The target is the cobalt transporter ApaG from Thermoprotei, or possibly one domain of it.

Target sequence: MRRISSLDKIYHFKTEMEINAYHYTAGPIGTRWLEALKNGELKVAKCNKCGTRFLPPKLYCPKCFSEVSELESISGEGYIDTYSVIYYNDSGERMSEPVIIALIRFEGIYGGIIHRVKTDPKKIRIGMRVKPVFRRDKKGSIDDIEYFQPIE

Starting minibinder: QDIEVDVELEEEDPDGNVLFKLRIELDGKEYEAEVVINKKRPGQIAPVFLSKDVSVEVYVDDDGDLEFYIYQ

Predicted complex (target, then binder):
């Protein structure tokens, strides 16, 4: 196994138990957000004090820390900010199709959504425009969006 | 707990986009992903799902260096 030599840089490693980036926990605003997903609507939180629009919804604005209760709909068209391609499943078996996980951001929105993207791994790029594909049988969870796909 | 990490640069373009291969060995298991992030955008984070139990955040610092935070 080879260490990094091409970047010639020091790597900092930290081990900790953290799963919040992939878990959209219910609270009053989070529950309403998930209910919107159940109706096939993607909403963002909006701070009434400073006007910041953000994802995921949280009780406090990430910019000014005012309490937030407002949600507003967006089109759901976003772009890939970063991504990774995973070739092996939890059992260590190479999958016939790799899984792409991306941080999807939206124009004018602070933050974003981490979700699966379905596209050719050889064609995906940072900045690629994407749209959500909702499941038919929705349950009020983040998985009500099945994946994002390229806009063509 | 011992973690072996190998990061191999695959491609870099003039806009600062970096494609690298990430290999992690933890508890006798190996994990592999390809990651794309822009090292010219400080504060960017790339989430990497290696398995249901292991994830990594790749972070770009102010100097364009990559930092890795491994979660179990």

Every structure and every effect on binding described here is a computational prediction, not a measurement.

The first mutant, V35F, ranks level with the starting design. Val35, in the binder's third strand, only grazes the target's Tyr83 and Ser84. Phenylalanine settles against Ser84, and as the pose shifts, binder Pro47 reaches target Ile101. The added contact brings no clear benefit, so the starting sequence remains the working design.

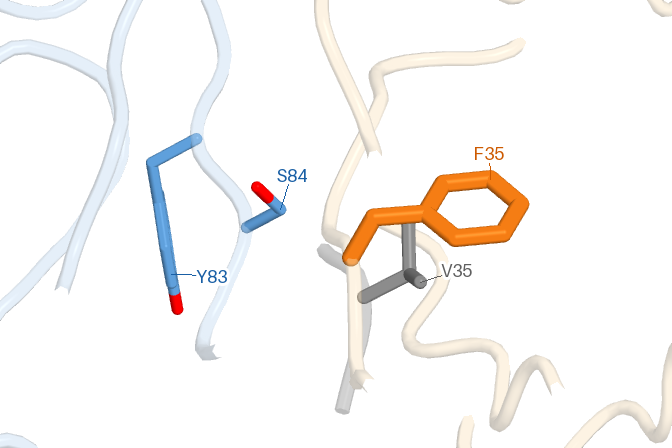
V35F beside target Tyr83 and Ser84, with the old side chain in gray, the new one in orange and target residues in blue. In every panel, a dashed line is a polar contact in that particular model; the text goes by what most predictions agree on, which may be fewer bonds.

A46T with F49I, both in the fourth strand, leaves the ranking essentially unchanged. Threonine keeps alanine's contact with target Thr82 and adds Tyr83, while isoleucine holds target Ile101 but loses the ring's contact with Tyr22. The binder moves, and its Ile45 gives up a backbone hydrogen bond to Thr82. Gains and losses may cancel, and neither mutation is kept.

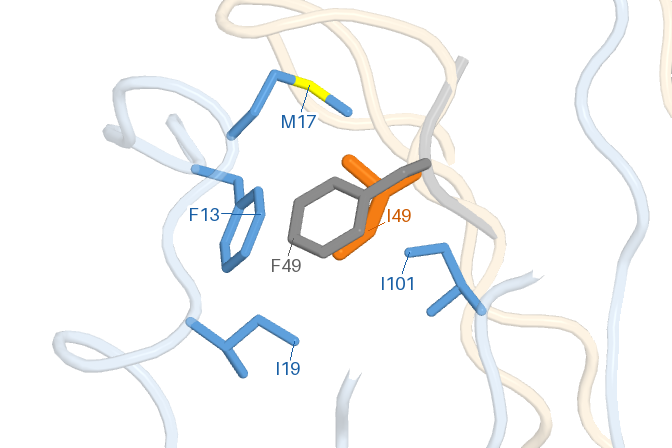
F49I near target Phe13, Met17, Ile19 and Ile101, with the old binder overlaid on the new pose.

The pair V35W and K52N ranks worse. In the working design, the binder's loop residue Lys52 rests against target Asp90 and hydrogen-bonds to it through the backbone. The mutant cannot be placed on the target with confidence, so there are no new contacts to read. Tryptophan may be too large where phenylalanine fits, but the loop change could also be responsible.

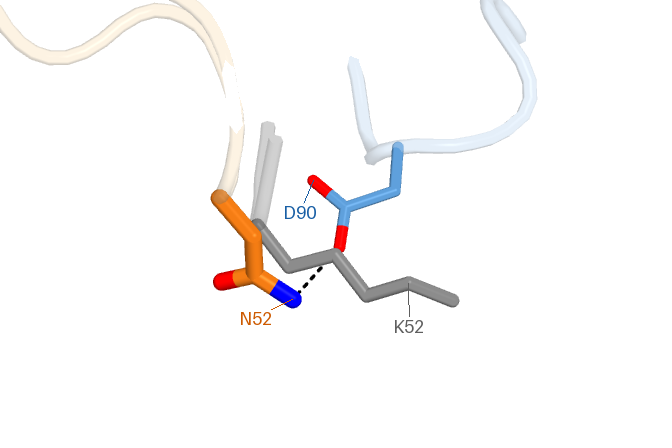
K52N with target Asp90.

Combining V35N with P47F also ranks lower, again without a reliable model of the complex. Binder Pro47 normally lies against target Ile114 and makes a backbone hydrogen bond to Ser84. A large ring there could crowd the interface, and a polar asparagine at 35 could weaken the binder's own packing, but the effects cannot be separated.

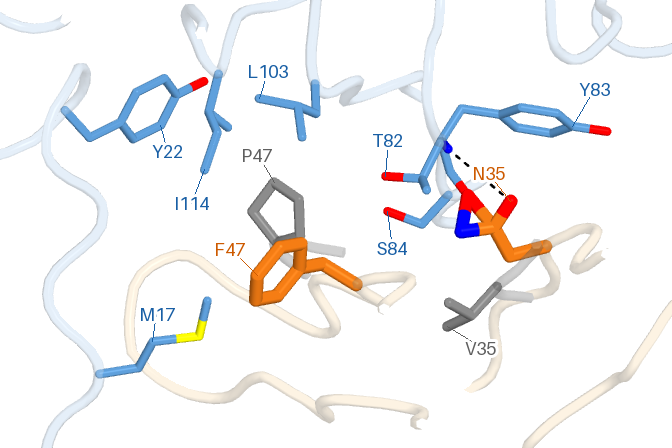
P47F and V35N among target Met17, Tyr22, Thr82, Tyr83, Ser84, Leu103 and Ile114.

E34T together with I70V makes no real difference to the ranking. Glu34, in the third strand, pairs backbone to backbone with target Val85, and also lies against Tyr87 and hydrogen-bonds to it. Threonine retains only the backbone pairing. In the sixth strand, with the pose shifted, the shorter valine merely brushes target Phe13, Lys14 and Thr15, where isoleucine sat against Phe13. Both mutations are set aside.

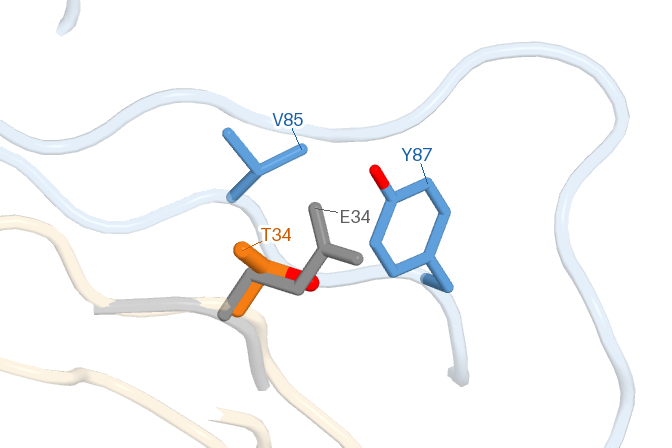
E34T with target Val85 and Tyr87.

With I37V and F49L, the mutant ranks about the same as the working design. Valine loosens the third strand's contact with target Thr82, and leucine at 49, like isoleucine earlier, keeps Ile101 without reaching Tyr22. Binder Lys52 also stops packing against target Asp90. Neither mutation is adopted, but the result suggests that an aliphatic side chain is enough at 49.

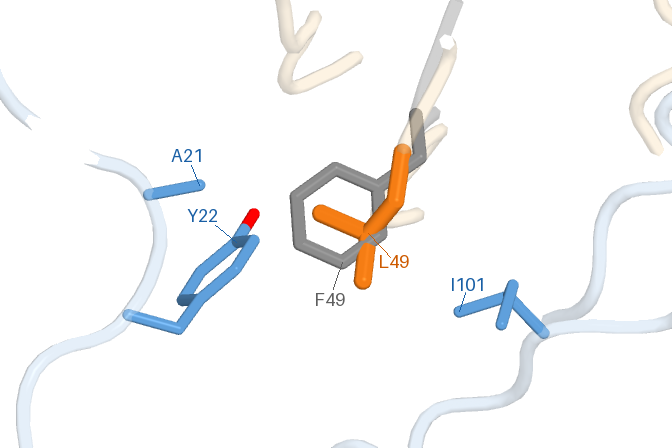
F49L near target Ala21, Tyr22 and Ile101.

I45Y with Y71F is expected to enhance affinity, and this mutant becomes the working design. Tyr45, in the fourth strand, preserves the backbone hydrogen bond to target Thr82 and, in a shifted pose, adds packing on Leu103. Tyr71 only skimmed target Glu16 and Met17, and phenylalanine has no lasting contact. An aromatic ring covering a hydrophobic leucine is the more obvious explanation, although the pair does not isolate it.

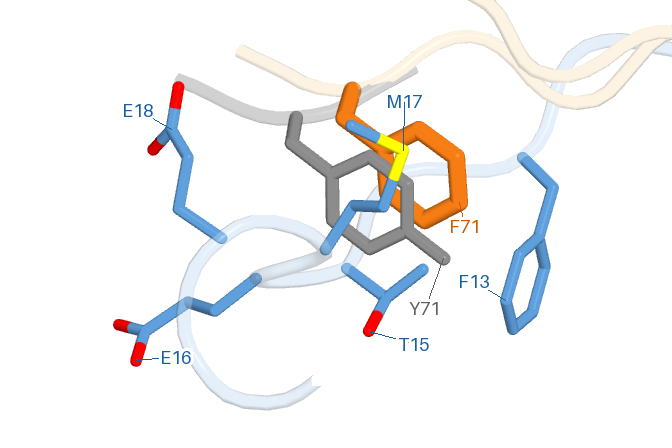
Y71F near target Phe13, Thr15, Glu16, Met17 and Glu18.

V36G ranks far higher and is carried forward. Val36, in the third strand, pairs with the backbone of target Tyr83 and packs against both Tyr83 and Ile126. Glycine keeps the pairing and surrenders the packing, but the binder reseats so that Leu19, from its second strand, lies on Tyr83. Glycine is usually costly in a strand, so the likely reading is that valine was obstructing a better fit around the target's ring.

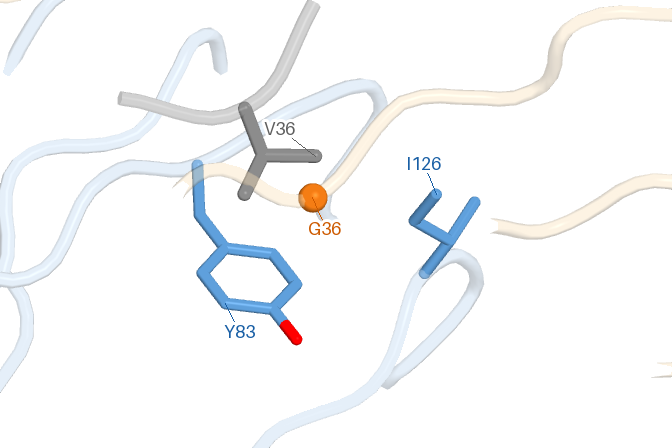
V36G with target Tyr83 and Ile126.

V48L plus K52R is predicted to reduce affinity sharply. Leucine extends the fourth strand's contact from target Ser84 to Ile86, while arginine keeps the backbone hydrogen bond to Asp90 but no longer packs against it. The pose changes, giving binder Glu32 a salt bridge to target Arg94 and bringing binder Ala33 onto Ile86 and Ser51 onto Asp90. These mostly added contacts do not explain the drop, and either mutation could be the cause.

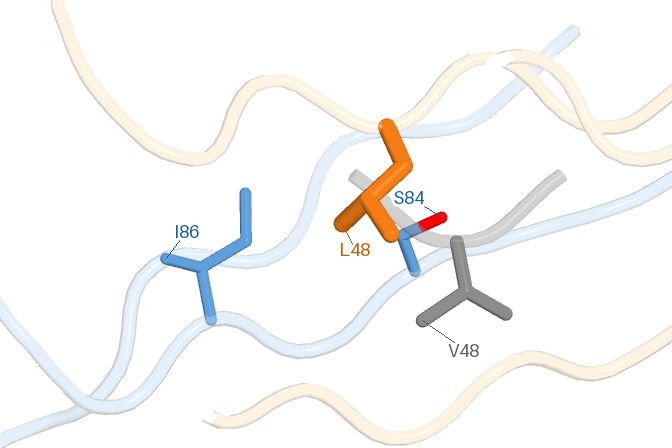
V48L with target Ser84 and Ile86.

K40D ranks better and joins the working design. Position 40 is in a binder loop, and neither lysine nor aspartate stays in touch with the target, so contacts offer no explanation. The charge reversal might suit a target rich in lysine and arginine, or aspartate might stabilize the loop.

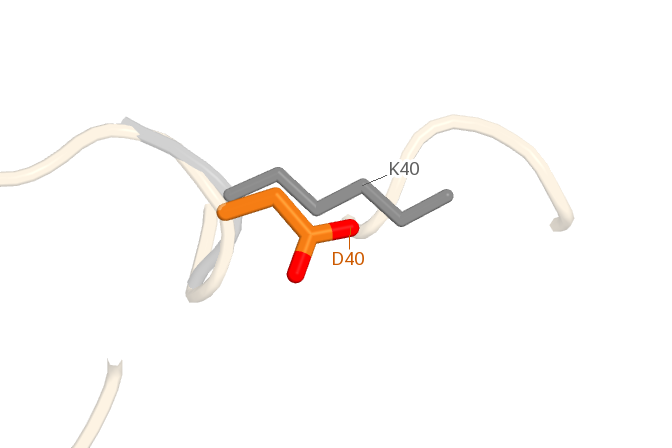
K40D, with the old binder overlaid on the new pose and no target residue close enough to draw.

For V5I with L26I, no appreciable change in affinity is predicted. As the pose shifts, position 5 in the first strand trades target Ile10 for Phe13, one hydrophobic partner for another. Position 26, in the second strand, has no persistent target contact with either side chain. The working design stays as it is.

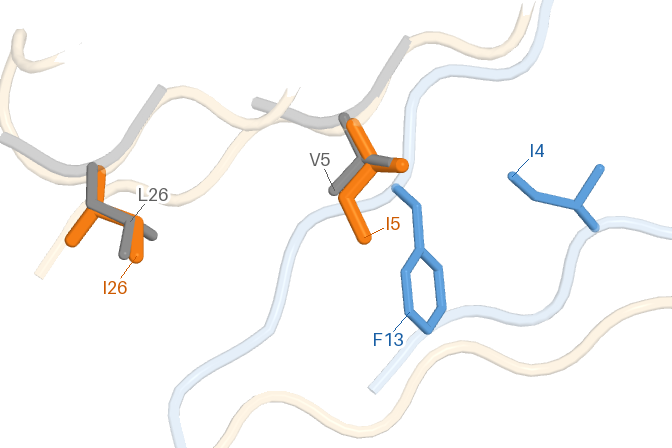
V5I and L26I with target Ile4 and Phe13, the old binder overlaid on the new pose.

On its own, A46I ranks lower. Isoleucine touches target Tyr83 and Ala102 as well as alanine's partner, Thr82. The binder shifts, its Phe68 gaining backbone pairing with target His12 and its Phe49 losing target Ile114. Since the smaller threonine was tolerated in an earlier pair, the trouble may be isoleucine's combination of bulk and branching close to the backbone.

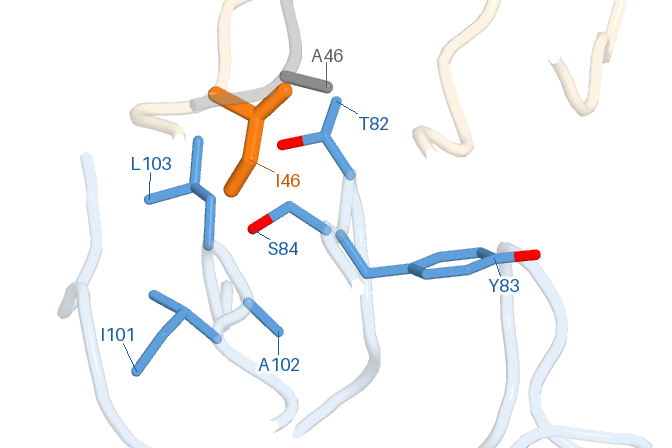
A46I among target Thr82, Tyr83, Ser84, Ile101, Ala102 and Leu103.

D65V and F68R, both in the sixth strand, together rank far worse. Neither original residue holds a steady target contact in the working design; valine just reaches target Arg2, and arginine finds no partner. The larger changes lie elsewhere. Binder Asn38 gains hydrogen bonds to target Asp81 and Glu32 meets target Tyr88, but Leu19 leaves target Tyr83, Ile37 leaves Thr82, and Gln44 loses its bond to the Asp81 backbone. Replacing a hydrophobic ring with a charge may disturb the binder's core and so displace these strands.

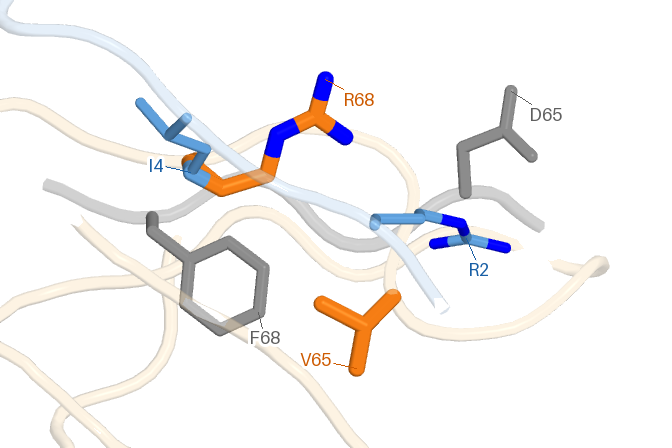
F68R and D65V with target Arg2 and Ile4, the old binder overlaid on the new pose.

E34V is expected to reduce affinity. The pose shifts, and valine keeps the backbone pairing with target Val85 but loses both the hydrogen bond and the packing with Tyr87. Threonine lost the same contacts without a clear penalty, albeit in an earlier design and alongside I70V. Tyr87 may therefore be only part of the story, with this position also preferring a polar side chain.

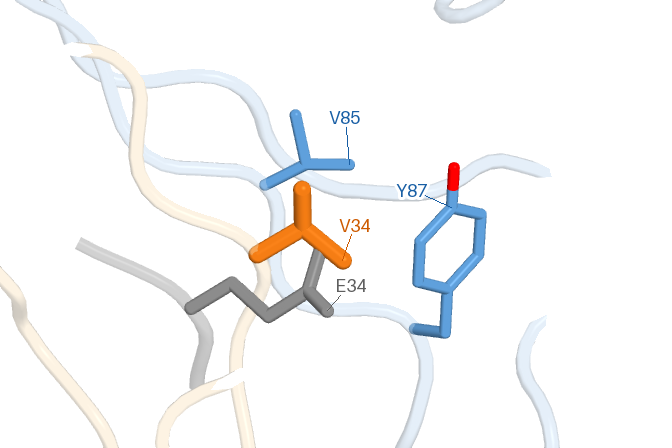
E34V with target Val85 and Tyr87.

Y69F neither raises nor lowers the ranking noticeably, and is not kept. Tyr69, in the sixth strand, rests on target Phe13. Without the hydroxyl, the pose shifts and that contact fades, while binder Lys52 regains its packing on target Asp90. The contact with Phe13 appears dispensable.

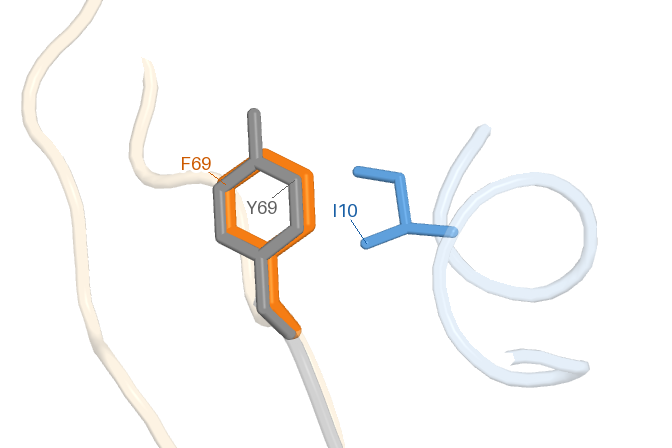
Y69F near target Ile10, with the old binder overlaid on the new pose.

The mutant carrying Y69H and I70V ranks on a par with the working design. Histidine touches target Tyr11 as well as Phe13, and Val70 forms backbone hydrogen bonds with both, where isoleucine only grazed Phe13. Binder Phe49 also picks up target Tyr22, and Lys52 packs on target Asp90. Even this extra strand pairing yields no clear gain, so the mutations are left out.

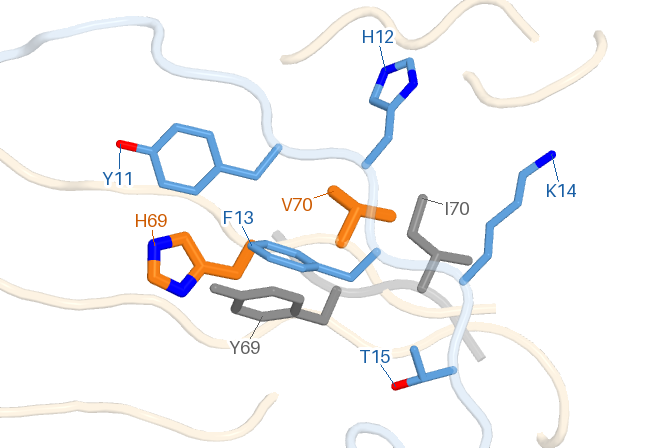
I70V and Y69H alongside target Tyr11, His12, Phe13, Lys14 and Thr15.

L9N with Y45L ranks much lower. Position 9, in the first strand, has no steady target contact before or after. Leucine at 45 loses both the packing on target Leu103 and the backbone hydrogen bond to Thr82. The binder moves, with new contacts from Glu32 to target Tyr88 and Glu34 to Val85, and a salt bridge from Arg41 to target Asp81. This fits an anchoring role for Tyr45, though asparagine at 9 could also unsettle the fold.

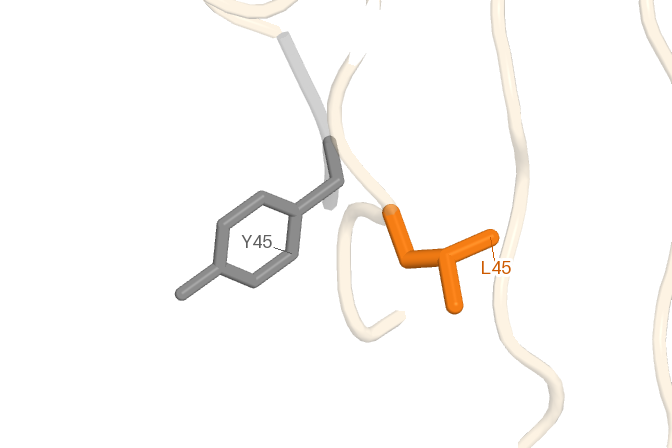
Y45L, with the old binder overlaid on the new pose and no target residue close enough to draw.

A46M leaves predicted affinity about where it was, and alanine stays. In a shifted pose, methionine spreads from target Thr82 to Tyr83, Ser84, Ile101 and Ala102. Its flexible, unbranched chain may adapt where isoleucine cannot, but the extra reach earns no advantage.

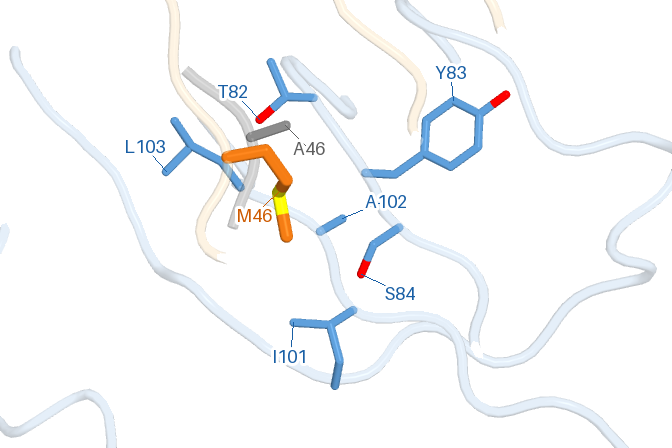
A46M among target Thr82, Tyr83, Ser84, Ile101, Ala102 and Leu103.

The best design overall carries V36G, K40D, I45Y and Y71F. It ranks far higher than the start, and its interface is predicted with confidence.

Final sequence: QDIEVDVELEEEDPDGNVLFKLRIELDGKEYEAEVGINKDRPGQYAPVFLSKDVSVEVYVDDDGDLEFYIFQ

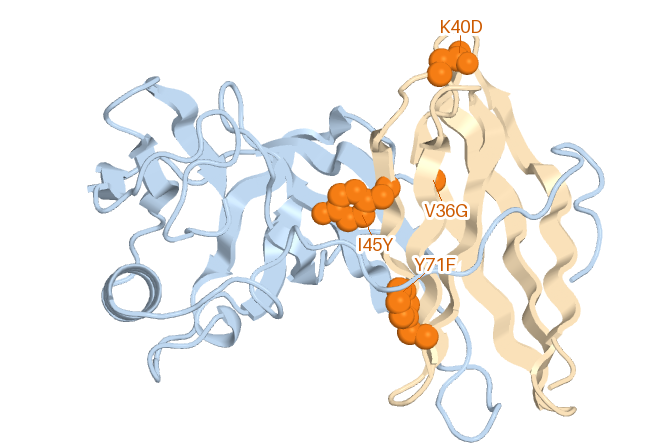
The final complex, with the target in pale blue, the binder in pale orange and side chains that differ from the start as orange spheres.

The predictions favor a binder whose third and fourth strands engage the target from Asp81 to Tyr87. Binder Glu34 and Gly36 pair with the backbone of target Val85 and Tyr83, while the backbones of binder Tyr45 and Pro47 bond to target Thr82 and Ser84. Binder Gln44 adds hydrogen bonds to target Asp81, and Lys52 one to Asp90.

Glycine at binder position 36 is the clearest preference, apparently letting Leu19 reach target Tyr83. Position 34 does best with a polar residue, such as the glutamate that meets target Tyr87, and alanine is sufficient at 46. Tyrosine at 45 over target Leu103 is favored, though only on evidence from paired mutations. Position 49 seems content with a sizeable hydrophobic residue against target Ile101, and aspartate is preferred to lysine at 40 despite making no steady contact.

The predictions argue against valine at 34 or 36 and isoleucine at 46. They also counsel caution in replacing Pro47, Val48, Lys52 or Phe68, each changed only in pairs that rank lower. Extra contact from the binder's sixth strand brings little, and preserving the fit along the target's strand appears to matter more than touching additional residues.